# Side-chain replacements in a minibinder against a DUF86 protein

The target was a bacterial DUF86 domain-containing protein.

Target sequence: MRRSFLLYLEDILESVNSILNYTGNLSFDELIIDKMRLDAIVRNFEIIGEASGKIPQDIKDKYSFIEWRKISDFRNVLAHEYFGIDYEIMWEIIKNKLPDLQKDTKSILEKEQ

Starting binder: NPELERLVDAYRATRKGYTETFGRIIQLYQRLVAAEAEVAARGSPGAAREARSLRRQIAGLYQVFYAAEARLKELLRQIEEIDAQ

A model of the two together, with the target as the first chain:
């Protein structure tokens, strides 16, 4: 019952950790020219979105300080079907949203494990 | 339920390999970019051989990554089936 939920949270945390690690101390200009690093980052945003969409609603309600709908939309928000990835939006999410998500997801896992 | 625990253990192990594989791809790509720059600057046959080898290694790692991705999806499906009982 709670095994799937914990695995979804673990996937979110692992993917946030990976994105932050791949970004490191790189500048925006340094990041957007590193194609394999960008590929890794985008794939991890897809994992975050998919895992957050599978979190049961009662868990989302319990931890409503997390904006679950926005998190599940990360991949869609940064992607344009005709123009590819919007790197400025990606950078904004990495710098301004992911550190809080990391802290919050880690806290939930500590409480629920 | 021992079967559920076995599947969860396999999931976590496969996820670790998934993450490690991409870390290796990034490291090899940095070496590939350096080798390609050497070829462009000096036409080095040694750098050209290294670039070809690195491209093959990266392609192989992507295959390992895709297999891990498929296995994670299948393991999760099985876990969800048991968890939903």
């Amino acid at each position: 019952m709670r095994r799937s939920f914990l695995l979804y949270l673990e996937d979110i945390l692992e993917s946030v950790n990976s994105i932050l690690n791949y970004t490191g101390n790189l500048s925006f200009d340094e990041l957007i020219i590193d194609k394999m690093r960008l590929d890794a980052i985008v794939r991890n945003f897809e994992i975050i979105g998919e895992a957050s969409g599978k979190i049961p609603q009662d868990i989302k309600d319990k931890y409503s300080f997390i904006e679950w709908r926005k998190i599940s939309d990360f991949r869609n928000v940064l992607a344009h079907e005709y123009f590819g990835i919007d790197y400025e939006i990606m950078w904004e999410i990495i710098k301004n949203k992911l550190p809080d998500l990391q802290k919050d997801t880690k806290s939930i896992l500590e409480k629920e494990q | 339920n021992p079967e559920l625990e076995r599947l969860v253990d396999a999931y976590r192990a496969t996820r670790k390999g998934y993450t490690e594989t991409f870390g290796r791809i990034i490291q090899l790509y940095q070496r590939l970019v350096a080798a390609e720059a050497e070829v462009a600057a000096r036409g080095s046959p040694g750098a050209a051989r290294e670039a070809r080898s690195l491209r093959r290694q990266i392609a192989g790692l992507y295959q390992v990554f895709y297999a891990a991705e498929a296995r994670l999806k299948e393991l999760l499906r099985q876990i969800e089936e048991i968890d939903a009982q």

All structures and binding effects described here were computed, and none was measured.

## The binder's two helices

Round 1 changed binder Tyr62 to Phe. The tyrosine, on helix 2, lay against target Met36 and hydrogen-bonded to target Asp39. Predicted affinity hardly moved, so the starting design stayed. Phe kept the Met36 contact without the hydrogen bond, suggesting that the hydroxyl added little.

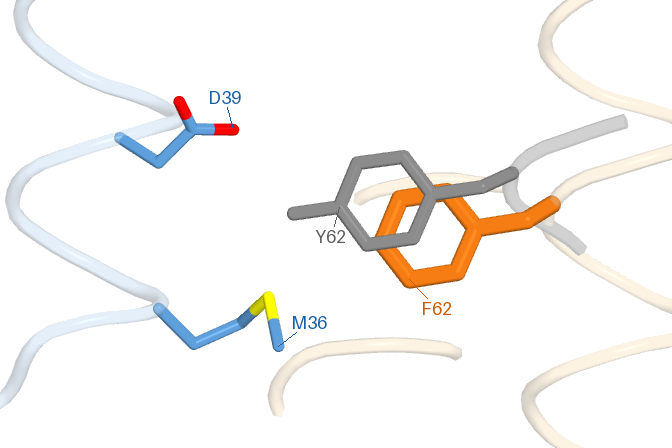
Tyr62 to Phe, with the old side chain gray, the new one orange, and target Met36 and Asp39 blue. Only one of the repeated predictions is pictured each time, with dashes for its possible hydrogen bonds; some don't hold up in repeat predictions, and the text doesn't count them.

In round 2, binder Leu76, which rested on target Tyr8, became Met. The modelled interface improved greatly, and the replacement was carried forward. Met reached target Ser4 and Leu7 as well as Tyr8, probably because its flexible, unbranched chain could follow this surface more closely.

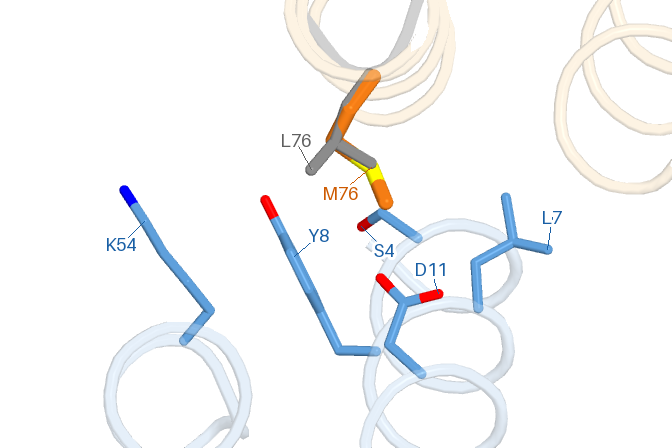
Leu76 to Met, with target Ser4, Leu7 and Tyr8.

Round 3 changed Ile25 to Leu, where binder helix 1 met target Met36. This was computed to be favorable and was kept. Leu still touched Met36, while binder Phe22 gained contacts with target Tyr22 and Asn44. The different branching may have helped neighboring side chains settle.

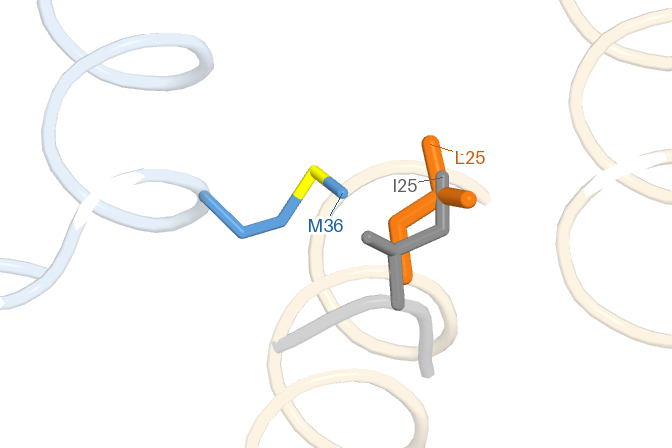
Ile25 to Leu, beside target Met36.

Binder Glu5, which only grazed target Arg3 in the best design so far, became Asp in round 4. The modelled interaction was about as strong as before, and Glu stayed. Asp formed a salt bridge with Arg3, apparently worth little at this end of the helix.

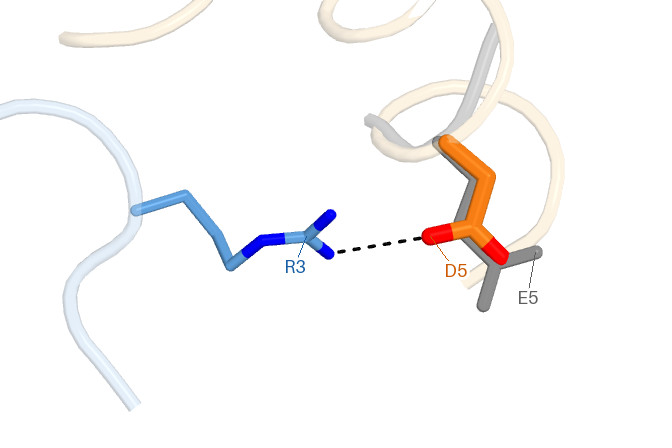
Glu5 to Asp, beside target Arg3.

Round 5 combined Ile26 to Val, Gln30 to Glu and Asp83 to Gln. On the target, Ile26 had touched Tyr22, Met36, Arg37 and Ala40, Gln30 had brushed Asp34 and Arg37, and Asp83 had hydrogen-bonded to Ser4 and the Arg3 backbone. Predicted affinity decreased sharply, and the set was dropped.

Gln83 preserved those hydrogen bonds, but Val26 reached only Arg37. Glu30 paired with Arg37 while bringing its negative charge near Asp34. Lost packing and repulsion were both plausible causes, though neither was tested alone.

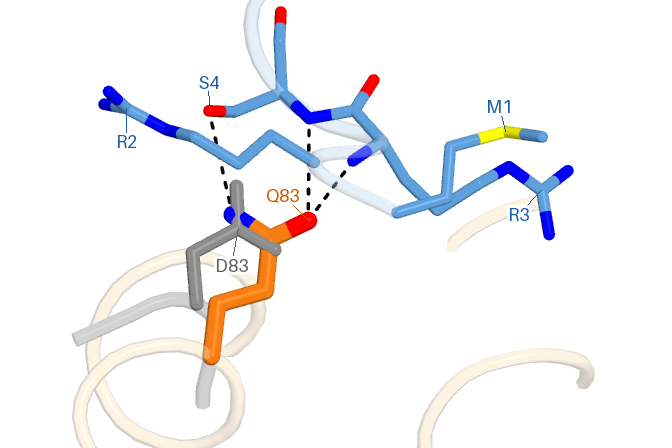
Asp83 to Gln, with target Arg2, Arg3 and Ser4.

Round 6 changed binder Phe65, in marginal contact with target Arg43, to Val. The variant was level by the score and was not adopted. Val also just skimmed Arg43, so the ring seemed dispensable.

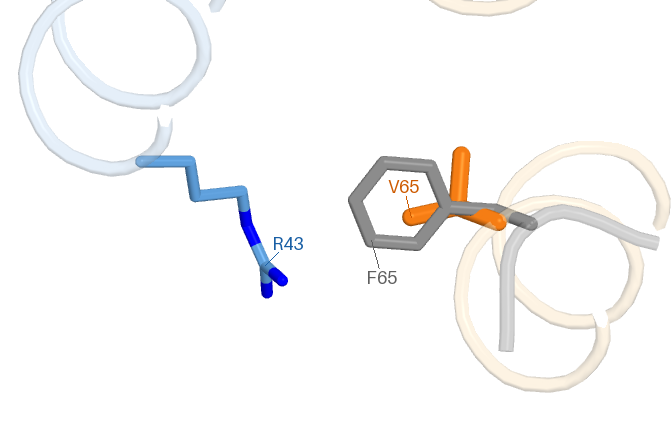
Phe65 to Val, near target Arg43.

## The surfaces around target Tyr8 and Ala40

Round 7 changed binder Met76, lying across target Ser4, Leu7 and Tyr8, to Trp. The modelled interface deteriorated severely, so Met remained. Trp kept Tyr8 but exchanged Ser4 and Leu7 for target Glu50, Ala51 and Lys54. Its rigid ring probably could not fit where Met had lain.

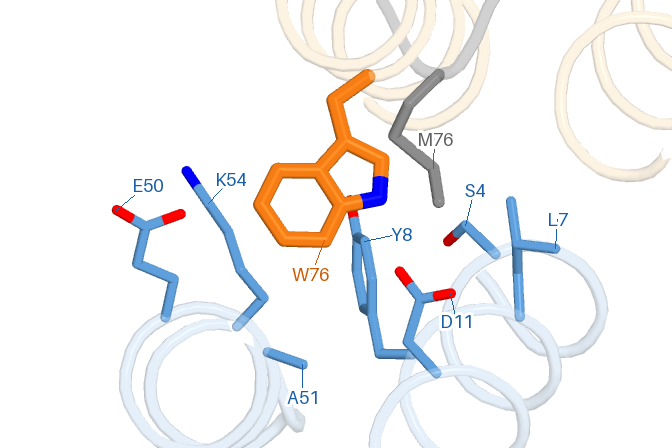
Met76 to Trp, with target Ser4, Leu7, Tyr8, Glu50, Ala51 and Lys54.

Round 8 joined Phe22 to Leu, Leu25 back to Ile, and Phe65 to Val. Binder Phe22 had contacted target Tyr22, Ala40, Arg43 and Asn44, while Leu25 touched target Met36 and Phe65 grazed Arg43. Predicted affinity increased, and all three replacements entered the best design so far.

Leu22 touched only Ala40, and the other two positions kept their partners. Binder Arg15 gained hydrogen bonds to target Ser15 and Asn44 but lost its salt bridge to target Glu10, and the backbone of binder Thr19 bonded to target Tyr22. Less bulk may have let helix 1 seat differently, but no single replacement could be credited.

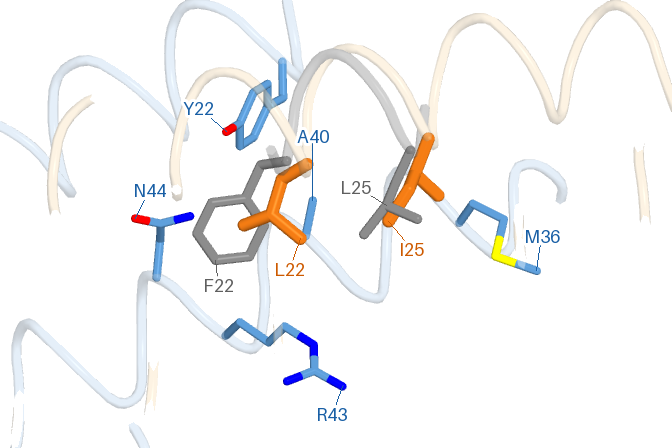
Phe22 to Leu and Leu25 to Ile, with target Tyr22, Met36, Ala40, Arg43 and Asn44.

## Charged residues and their neighbors

Round 9 brought together Arg12 to Asp, Tyr62 to Phe and Glu80 to Tyr. Arg12 had formed a salt bridge with target Glu10, while Tyr62 and Glu80 had hydrogen-bonded to target Asp39 and Tyr8, respectively. The modelled interaction got much weaker, and none was kept.

All three polar links disappeared, as did several contacts with target Arg3. Repulsion between Asp12 and Glu10 was a likely contributor, whereas Tyr62 to Phe alone had been neutral in the starting design.

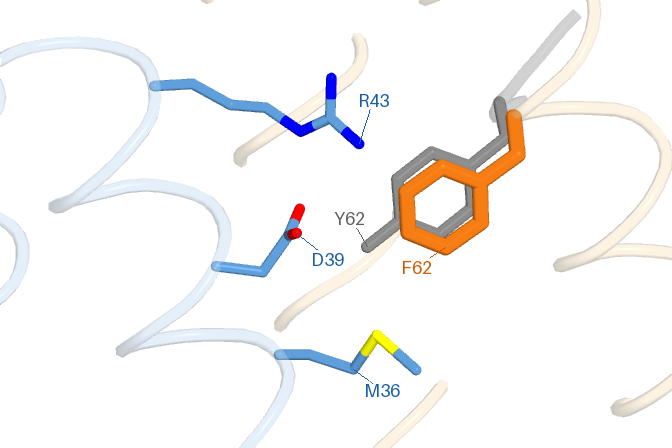
Tyr62 to Phe, with target Met36, Asp39 and Arg43.

Round 10 tried Gly46 to Ala, Val64 to Gln and Asp83 to Glu. Only Asp83 had steadily engaged the target, at Arg3 and Ser4. The combination was computed to be neutral and was set aside. Glu83 kept the hydrogen bonds and added a salt bridge to target Arg2, perhaps too exposed to matter. Ala46 and Gln64 found no lasting partners.

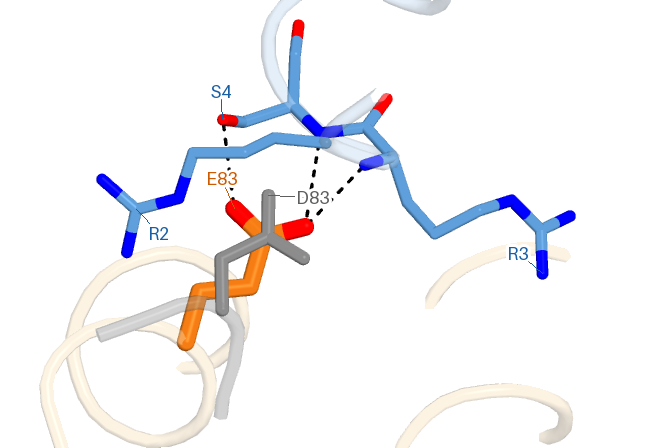
Asp83 to Glu, with target Arg2, Arg3 and Ser4.

The replacements in round 11 were Leu22 to Trp, Ile25 to Lys and Val65 to Trp. The old residues had met target Ala40, Met36 and, faintly, Arg43, respectively. The variant was far inferior by the score and was discarded.

Trp22 spread over target Asp39, Ala40 and Arg43, Lys25 paired with Asp39, and Trp65 made no stable contact. The hydrogen bonds to target Asn44 and Tyr22 gained in round 8 vanished. Added bulk, or a charge beside the nonpolar Met36, may have unsettled the fit.

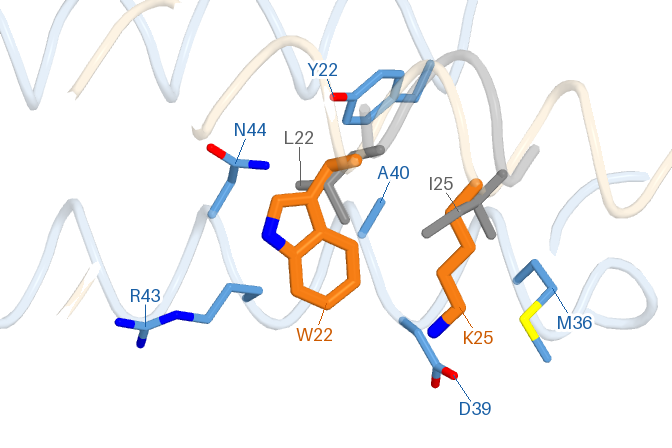
Leu22 to Trp and Ile25 to Lys, with target Met36, Asp39, Ala40 and Arg43.

Round 12 changed Arg12 to Met, Val65 to Tyr and Glu69 to Lys. Arg12 and Glu69 had formed salt bridges with target Glu10 and Arg43, respectively, and Val65 had brushed Arg43. Predicted affinity decreased steeply, leaving the best design so far in place.

Met12 touched target Leu7 and Tyr65 hydrogen-bonded to Arg43, but Lys69 had no steady partner. The new contacts probably could not repay the loss of both salt bridges.

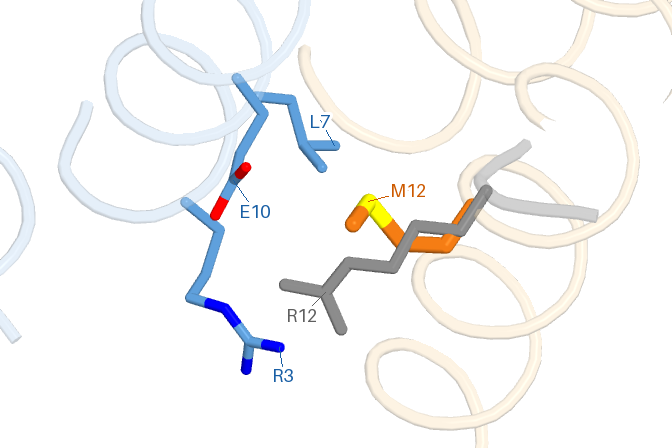
Arg12 to Met, with target Arg3, Leu7 and Glu10.

In round 13, binder Tyr11 became Arg. The tyrosine had leaned on target Leu7 and Asp11, hydrogen-bonding to the latter. The modelled interface neither improved nor deteriorated appreciably, and Tyr stayed. Arg11 formed a salt bridge with Asp11 while binder Arg15 lost its own, so one pairing may simply have displaced another.

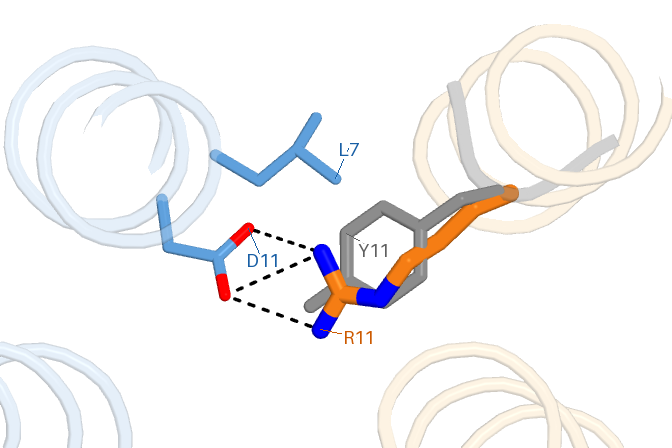
Tyr11 to Arg, with target Leu7 and Asp11.

## The target's amino terminus

Round 14 isolated Asp83 to Glu, at the binder position that hydrogen-bonded to target Arg3 and Ser4. Predicted affinity held steady, and Asp was retained. Glu kept those bonds and again paired with target Arg2, but binder Ile79 lost contact with target Leu7, possibly cancelling any gain.

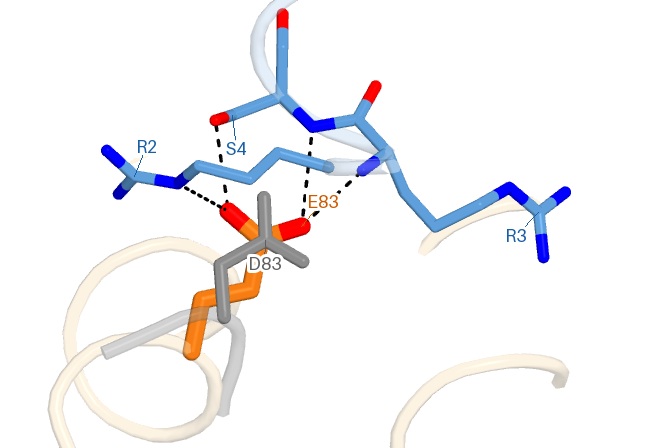
Asp83 to Glu, beside target Arg2, Arg3 and Ser4.

Round 15 combined Glu5 to Asp, Asp9 to Glu and Asp83 to Glu. Glu5 by now had a salt bridge to target Arg3, Asp9 had no regular partner, and Asp83 held target Arg3 and Ser4. The result was comparable by the score and was not carried forward. The salt bridge and hydrogen bonds survived, suggesting that these sites tolerated either length of acid.

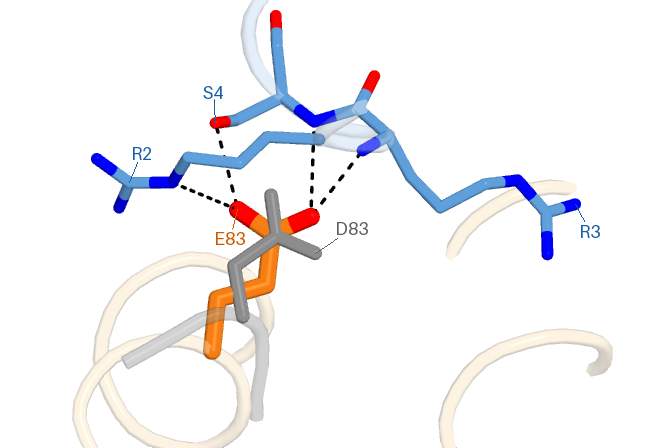
Asp83 to Glu, near target Arg2, Arg3 and Ser4.

## The binder position facing target Ala40

Round 16 changed binder Leu22, resting on target Ala40, to Gln. The modelled interaction was essentially unchanged, so Leu stayed. Gln kept the Ala40 contact and hydrogen-bonded to target Tyr22 and Asn44. Those bonds may only have offset the cost of removing water from its amide.

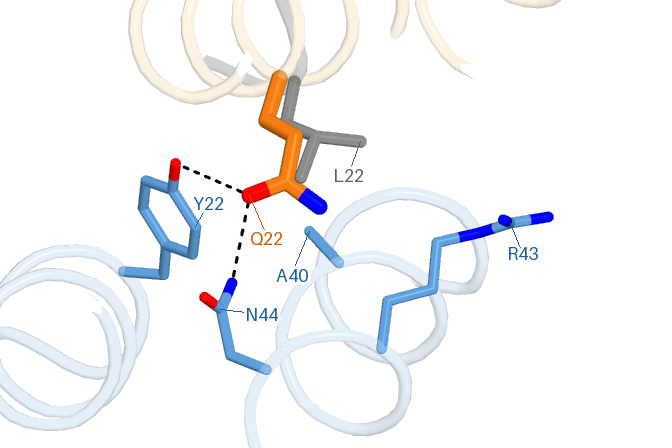
Leu22 to Gln, with target Tyr22, Ala40 and Asn44.

In round 17, the same Leu22, still against target Ala40, became Pro. This was computed to be unfavorable and was not kept. Pro touched target Tyr22 instead, and binder Arg15 lost its hydrogen bonds to target Ser15 and Asn44 while regaining target Glu10. Proline lacks the backbone NH that stabilizes a helix, so it probably distorted helix 1.

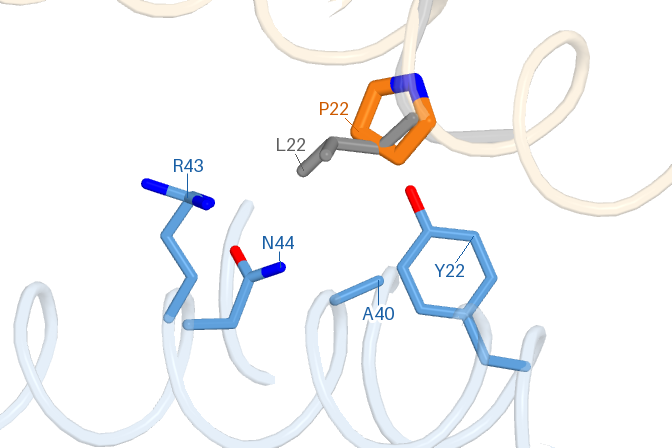
Leu22 to Pro, with target Tyr22, Ala40 and Asn44.

## The whole interface

The best design overall came from round 8. It differed from the start by Phe22 to Leu, Phe65 to Val and Leu76 to Met, and was far superior by the score, with a confidently predicted interface.

Final binder: NPELERLVDAYRATRKGYTETLGRIIQLYQRLVAAEAEVAARGSPGAAREARSLRRQIAGLYQVVYAAEARLKELMRQIEEIDAQ

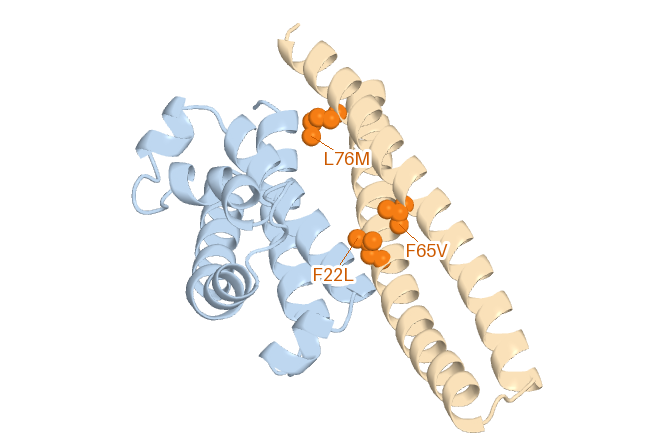
The final complex, with the target pale blue, the binder pale orange, and side chains that differ from the start as orange spheres.

The predictions most clearly favored a flexible, nonpolar Met at binder position 76, against target Ser4, Leu7 and Tyr8. Around target Met36 and Ala40, they favored medium-sized binder residues: Leu or Gln at 22 and Ile at 25 and 26, alongside Val65. Leu was preferred at 25 while Phe22 and Phe65 were present.

The favored polar arrangement placed binder Arg12 against target Glu10, binder Arg15 among target Asp11, Ser15 and Asn44, binder Glu69 against target Arg43, and binder Glu80 against target Tyr8, although none of these was tested alone. The binder tolerated either acid at 5 and 83, Tyr or Arg at 11, and Tyr or Phe at 62.

The predictions disfavored Trp76 and Pro22 in the binder, along with combinations that removed the Arg12 salt bridge, shortened Ile26 while adding an acid near target Asp34, or put bulky rings at 22 and 65 with a charge at 25. Extra hydrogen bonds or salt bridges often brought no predicted gain, and side-chain fit appeared to be the better guide.